User: The target is a bacterial DUF2281 domain-containing protein: MTPIETEILTSLNELDAMVRSIATADPKPDLLLMFSRLDQLTAQLPPTSDASLMHYMHKKSYEKARLWLQGREAENQRGSCRH

The starting antibody Fv is: VH: QVQLVESGAEVKKPGSSVKVSCKASGGSIRYSIMSWVRQAPGQGPEWMGGILATLGIIKYAPKFQGRVTITADDFAGTVYMELSSLRSEDTAMYYCAKESLDFYSEDNEVWGKGTTVTVSS VL: QSVLTQPPSVSAAPGQKVTISCSGSSSNKGIKYVSWYQQLPGTAPKLLIYDNNKRRSGIPDRFSGSKSGTSATLGITGLQTGDEADYYCGTLDPSNPLALVFGGGTKLTVL

Predicted complex (target, then binder):
Amino acid sequence: MTPIETEILTSLNELDAMVRSIATADPKPDLLLMFSRLDQLTAQLPPTSDASLMHYMHKKSYEKARLWLQGREAENQRGSCRH
Amino acid sequence: QVQLVESGAEVKKPGSSVKVSCKASGGSIRYSIMSWVRQAPGQGPEWMGGILATLGIIKYAPKFQGRVTITADDFAGTVYMELSSLRSEDTAMYYCAKESLDFYSEDNEVWGKGTTVTVSS
Amino acid sequence: QSVLTQPPSVSAAPGQKVTISCSGSSSNKGIKYVSWYQQLPGTAPKLLIYDNNKRRSGIPDRFSGSKSGTSATLGITGLQTGDEADYYCGTLDPSNPLALVFGGGTKLTVL
Repeated sequence: MTPIETEILTSLNELDAMVRSIATADPKPDLLLMFSRLDQLTAQLPPTSDASLMHYMHKKSYEKARLWLQGREAENQRGSCRH
Repeated sequence: QVQLVESGAEVKKPGSSVKVSCKASGGSIRYSIMSWVRQAPGQGPEWMGGILATLGIIKYAPKFQGRVTITADDFAGTVYMELSSLRSEDTAMYYCAKESLDFYSEDNEVWGKGTTVTVSS
Repeated sequence: QSVLTQPPSVSAAPGQKVTISCSGSSSNKGIKYVSWYQQLPGTAPKLLIYDNNKRRSGIPDRFSGSKSGTSATLGITGLQTGDEADYYCGTLDPSNPLALVFGGGTKLTVL
């Protein structure tokens, strides 16, 4: 995994944790800042990056991007959902 | 200002299914929790389930698990709720609600006006 | 599964003050943010108060909210006949942050 891909995965995992904390967190998480960070990281992906990752990040399909970065792209092809 | 519009009222027979849509005007639903809430006559609101599409998170209330399916079409800005194996106690007003993940906005929660589903033989 | 308990009814005369309580059960650990809704007959619930004590834009300051521990209170001063409605408290389920949990409701009568 490249440094930029590692930073994207870290940010996506942090976003997931922030969302799961919204009922109890004080202060409430700054999710807009995280979305802005993900836009910045998407713009930093080299043109040589994997086409699926580029597509997922530009379409804001962040669950699919996270699965791809975790080596779980096969789950994207099966239309997996998280509970 | 975002408005939520549910599809039109429906009359259904017991044992059938209903699919209700909710369209968000003027905004993406990707950064929002979209929920379905129903209210039977003379009762309080009851959460049925919700979706956060960008993270692939879909949750259902245990009471409706197995009968309810919630999906989203981000391009259309629309969320759907399908309830199967309808019974007379499913007669209710059905609302969609949108909670923005911008928690510091004064208008971070929006409700539709609701749509009636009537189940009668 | 979270439960929010409200009195089934309250009443007061025009111009008076009323409070409506909302209590979590002992299993409602971590209830942090409470909302209050007004529902006039035949209409959708209308958000009045969010984040325990913040009024939504356009809500008069005679509506107020507070929270202490797992108990929350909606206060209404200067009661008007138009305040006659059902009032619900609501929160997110600490174990399922997408799940909206509502109280059973309180019918306010202005006499």

Where does it sit?

Advisor: The VH loops cover a nonpolar helical patch at target L15, V19, L31 and F35 and reach K60–E63 and R82. VL meets the target's I22–K28 loop. Structures and binding verdicts here are all computed, not measured. Numbering is sequential along each chain; antibody residues carry VH or VL, and unlabelled ones are the target's.

User: The first step is VH T54S. The threonine hydrogen-bonds to the backbone of K60, Y62 and E63. Would the mutation help or hurt predicted binding?

Advisor: Neither, really. Serine loses the K60 bond but keeps both main-chain bonds, which probably matter more.

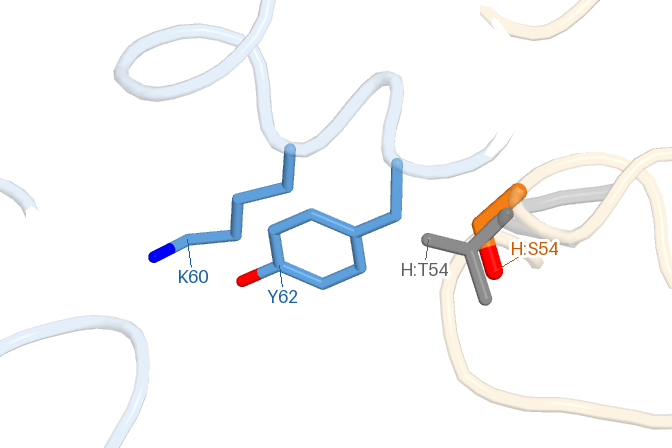
VH T54S near K60 and Y62, with the old side chain gray, the new one orange and target residues blue. Each close-up shows one of several predicted models, with close polar atoms joined by dashes; only those that persist from model to model count as bonds in the text.

User: VH R30 lies against K60 and bonds to its backbone. Does VH R30Q weaken or strengthen the modelled association?

Advisor: It does neither. Glutamine only grazes K59 and K60, while VH T54 trades its K60 bond for contact with Y62. The arginine seems dispensable.

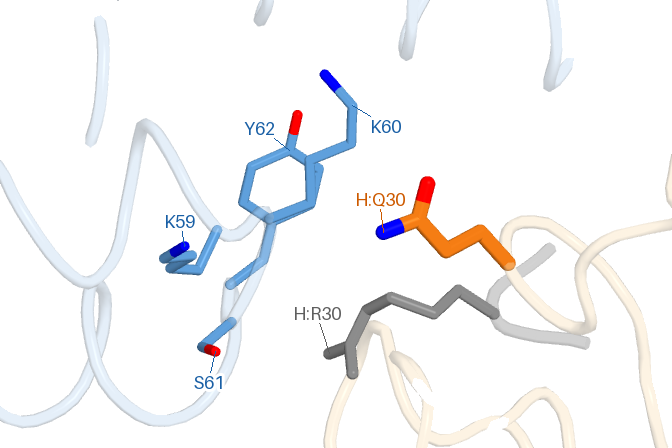
VH R30Q with K59, K60, S61 and Y62.

User: VH Y31 rests on F35 and K60. Is VH Y31F a predicted upgrade over the running best?

Advisor: No, it's a sideways move. Both contacts persist, suggesting the hydroxyl adds little.

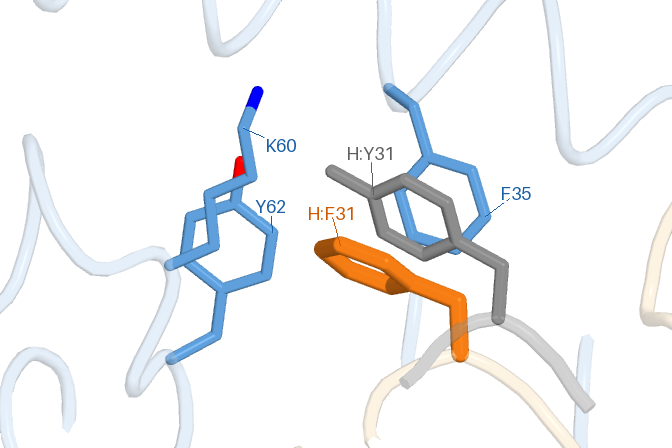
VH Y31F beside F35, K60 and Y62.

User: VH L101 touches L31 and F35. Predict which way VH L101W shifts affinity.

Advisor: Downward; affinity likely drops. Tryptophan also reaches V19, but VH F103 loses P29 and VL L92 loses I22. Its bulk may displace neighbouring loops.

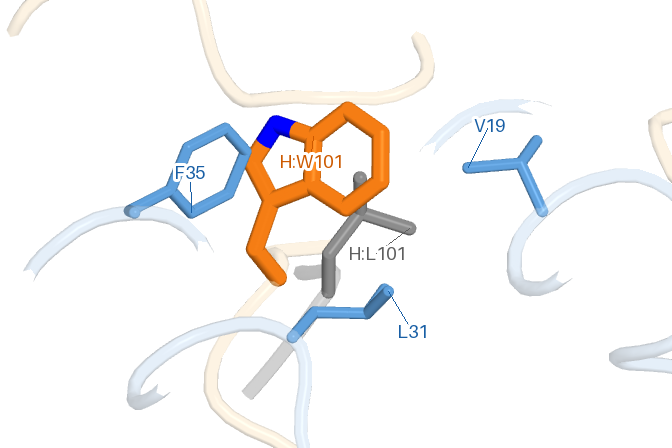
VH L101W with V19, L31 and F35.

User: VH F103 nestles among I22, K28, P29 and L31. Would VH F103Y be preferred over the running best?

Advisor: No, the running best is predicted to bind better. The contacts are unchanged and don't explain it, though a hydroxyl on so large a ring may fit poorly here.

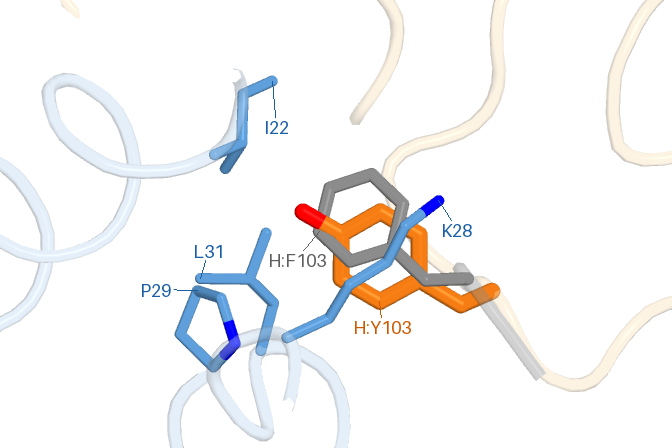
VH F103Y among I22, K28, P29 and L31.

User: VL G30 just brushes A23 and T24. Is VL G30D likely to hurt the interaction?

Advisor: No, it probably stays the same. Aspartate only skims T24, apparently too peripheral to matter. The starting design remains the running best.

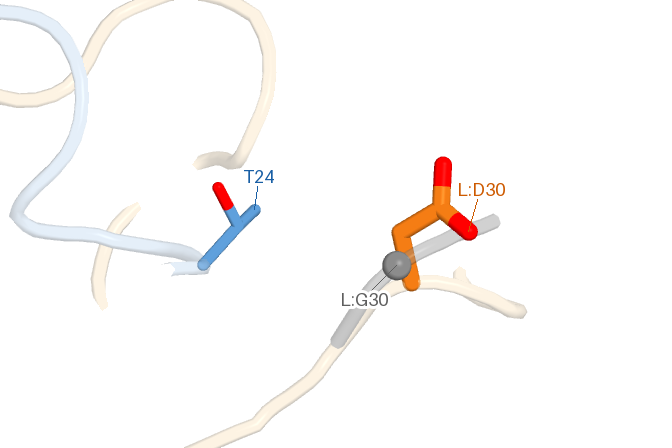
VL G30D near T24.

User: VH I57 makes glancing contact with D16, V19, R20 and R82. Would VH I57M help or hurt?

Advisor: It's predicted to help, and becomes the running best. Methionine settles onto V19 and R20, perhaps because its flexible, unbranched chain reaches further along the helix.

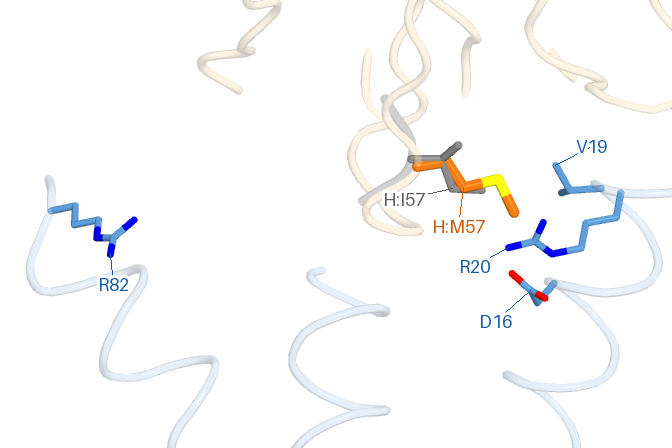
VH I57M with D16, V19, R20 and R82.

User: Back to VH F103, whose ring started against I22, K28, P29 and L31. Does VH F103S weaken or strengthen the association?

Advisor: It strengthens it in the prediction, and is carried forward. Serine hardly touches the target, only grazing L32, but the pose shifts. VH Y31 gains packing and a hydrogen bond with Y62, and VH R30 reaches S61, while VH D102 leaves L32 and VL P97 leaves I22. Removing the ring may let the Fv seat better, which would also fit tyrosine's poorer showing.

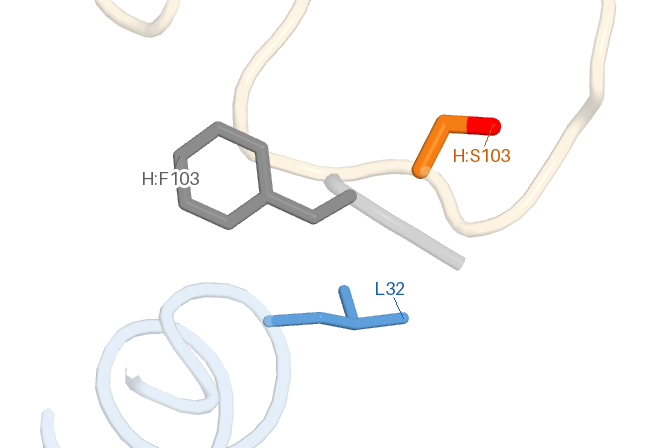
VH F103S near L32, with the old binder laid onto the new pose.

User: VH G56 now sits lightly against E63 and R82. Is VH G56D an upgrade?

Advisor: Yes, a predicted upgrade, and it stays. Aspartate contacts E63, forms a salt bridge with K64 and makes a main-chain bond with R82, though VH R30 loses S61. The charge pairing plausibly drives the gain.

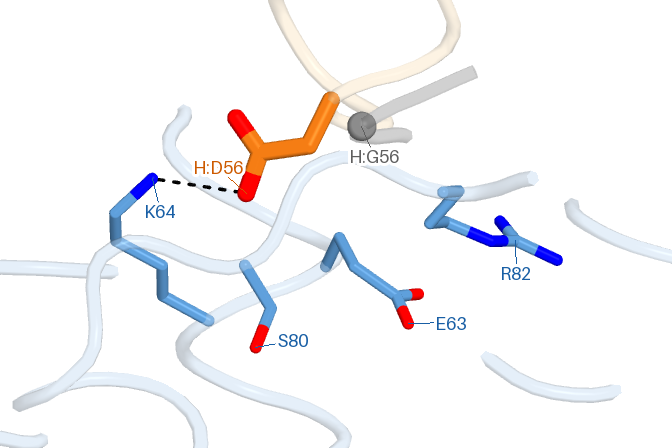
VH G56D with E63, K64, S80 and R82.

User: Predict the direction for VH D56Y, which replaces that aspartate beside E63, K64 and R82.

Advisor: Downward; affinity likely falls, so aspartate stays. Tyrosine keeps E63 and the R82 bond and adds S80, but the salt bridge goes, as does a VH R30 bond to the K59 backbone. Charge seems worth more than surface here.

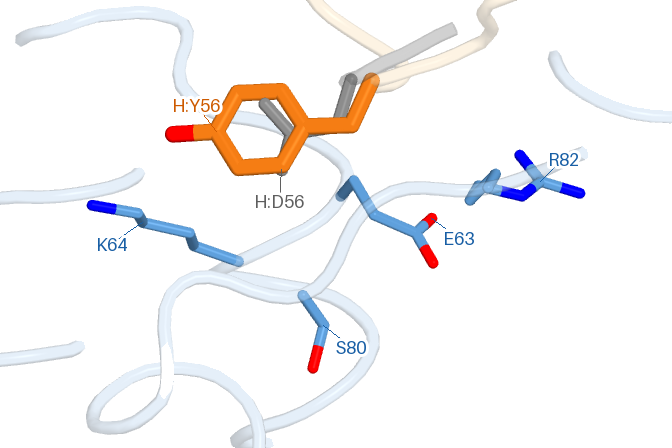
VH D56Y with E63, K64, S80 and R82.

User: VH Y104 now hydrogen-bonds to D30 and lies on D30 and L32. Would VH Y104I be preferred?

Advisor: No; neither is predicted to bind better. Isoleucine retains only L32, so the D30 contacts look expendable.

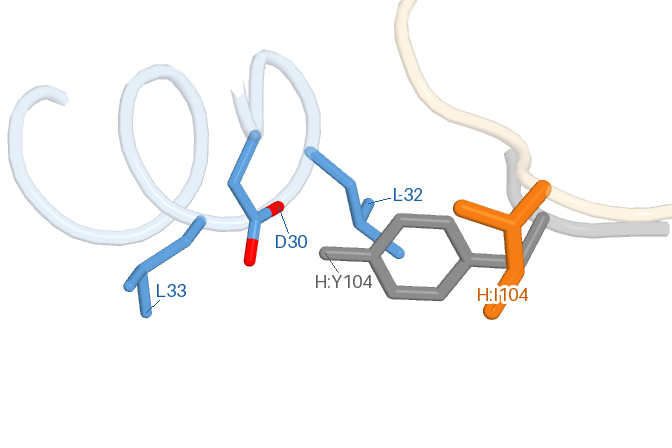
VH Y104I near D30, L32 and L33.

User: Is VH Y104F, changing that same tyrosine on D30 and L32, likely to hurt?

Advisor: No, binding probably stays the same. The ring touches both residues without the hydrogen bond. All three side chains cover L32, which may be enough, and tyrosine remains.

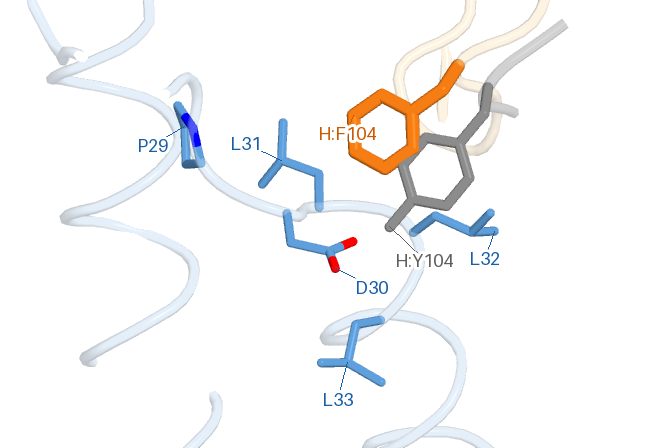
VH Y104F along target residues P29 to L33.

User: VH T54 still bonds to the backbone of K60, Y62 and E63. Would VH T54W help or hurt?

Advisor: It hurts predicted binding badly. Tryptophan contacts L15, F35 and Y62, but all those bonds vanish. VH R30 also loses its K60 bond, and VH Y31 loses Y62. The large ring probably pries apart backbones that threonine or serine lets meet.

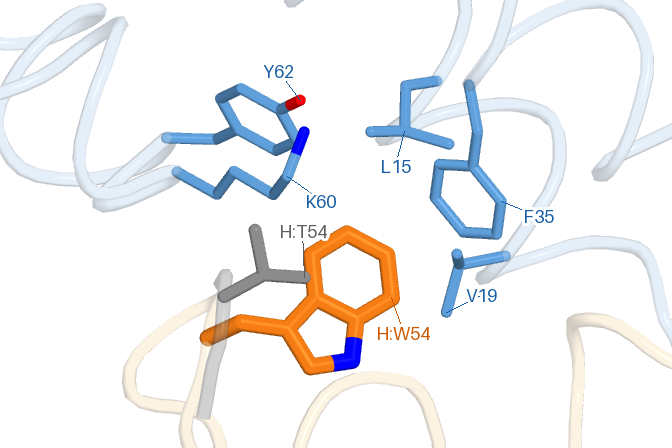
VH T54W with L15, V19, F35, K60 and Y62.

User: VL Y33 bonds to the A25 backbone and leans on A25 and K28. Does VL Y33W weaken or strengthen the association?

Advisor: Neither, by prediction. Tryptophan keeps the bond and K28, exchanging its A25 packing for D26. Either ring seems able to do the job.

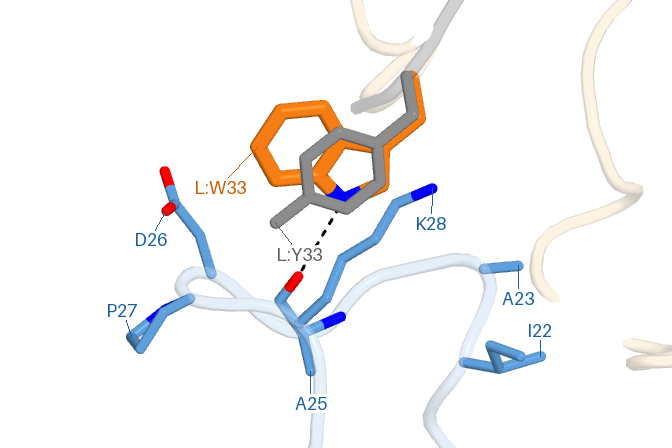
VL Y33W beside the target loop from I22 to K28.

User: VL K32 now touches just T24. Is VL K32N an upgrade?

Advisor: No, it's a sideways move in the model. Asparagine keeps T24 and adds a bond to the A23 backbone, which may merely replace one with water. Neither VL mutation at this loop is kept.

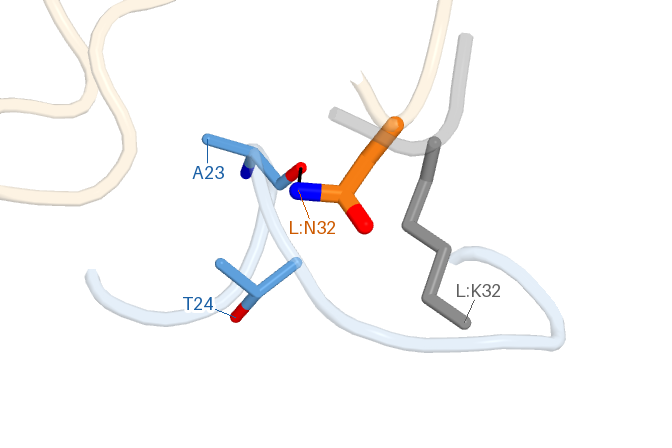
VL K32N near A23 and T24.

User: VH Y31 now lies on F35, K60 and Y62 and hydrogen-bonds to D39 and Y62. Predict how VH Y31L shifts affinity.

Advisor: Upward; affinity likely rises, making this the running best. Leucine keeps only F35 and K60. Elsewhere VH R30 loses its K60 bond, VH Y104 loses packing on D30, and VL P97 loses V19. These losses don't explain the gain. Since phenylalanine was neutral earlier, a smaller nonpolar side chain may simply fit better.

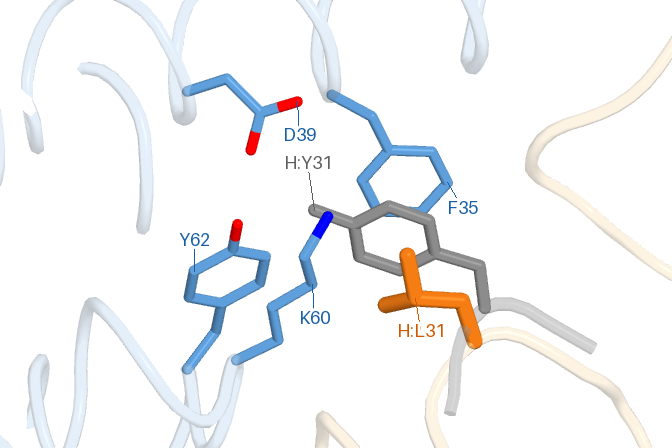
VH Y31L with F35, D39, K60 and Y62.

User: Which design is best overall?

Advisor: The one carrying VH Y31L/G56D/I57M/F103S, which has a confidently modelled interface and is predicted to bind far better than the start: VH: QVQLVESGAEVKKPGSSVKVSCKASGGSIRLSIMSWVRQAPGQGPEWMGGILATLDMIKYAPKFQGRVTITADDFAGTVYMELSSLRSEDTAMYYCAKESLDSYSEDNEVWGKGTTVTVSS VL: QSVLTQPPSVSAAPGQKVTISCSGSSSNKGIKYVSWYQQLPGTAPKLLIYDNNKRRSGIPDRFSGSKSGTSATLGITGLQTGDEADYYCGTLDPSNPLALVFGGGTKLTVL

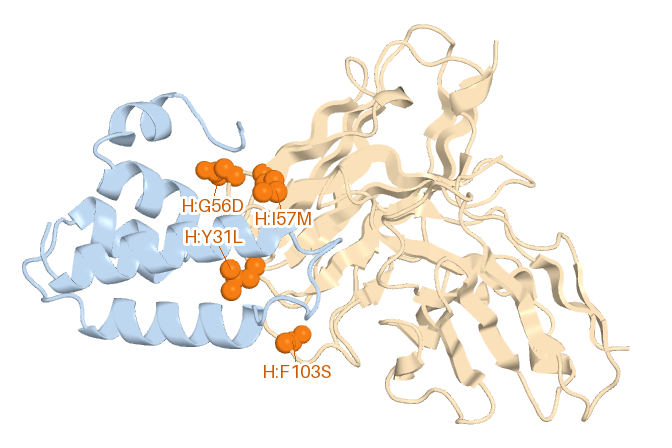
The final complex, with the target pale blue, the binder pale orange and side chains changed from the start as orange spheres.

User: What does this target want from a binder?

Advisor: The predictions favor moderate nonpolar side chains on the helical patch: VH L31 and VH L101 on F35, and VH M57 on V19 and R20, alongside the untested VH L52 and VH L55. They favor a small residue at VH 54, allowing backbone pairing with Y62 and E63, aspartate at VH 56 facing K64, and serine over a ring at VH 103.

VL Y33 and the untested salt bridge from VL D51 to K28 hold the target's loop. VH 30, VH 104 and VL 30, 32 and 33 tolerate the replacements tried.

The predictions disfavor tryptophan at VH 101 and especially VH 54, and tyrosine at VH 56 or VH 103. On this surface, added bulk can bring new contacts and still lower expected affinity.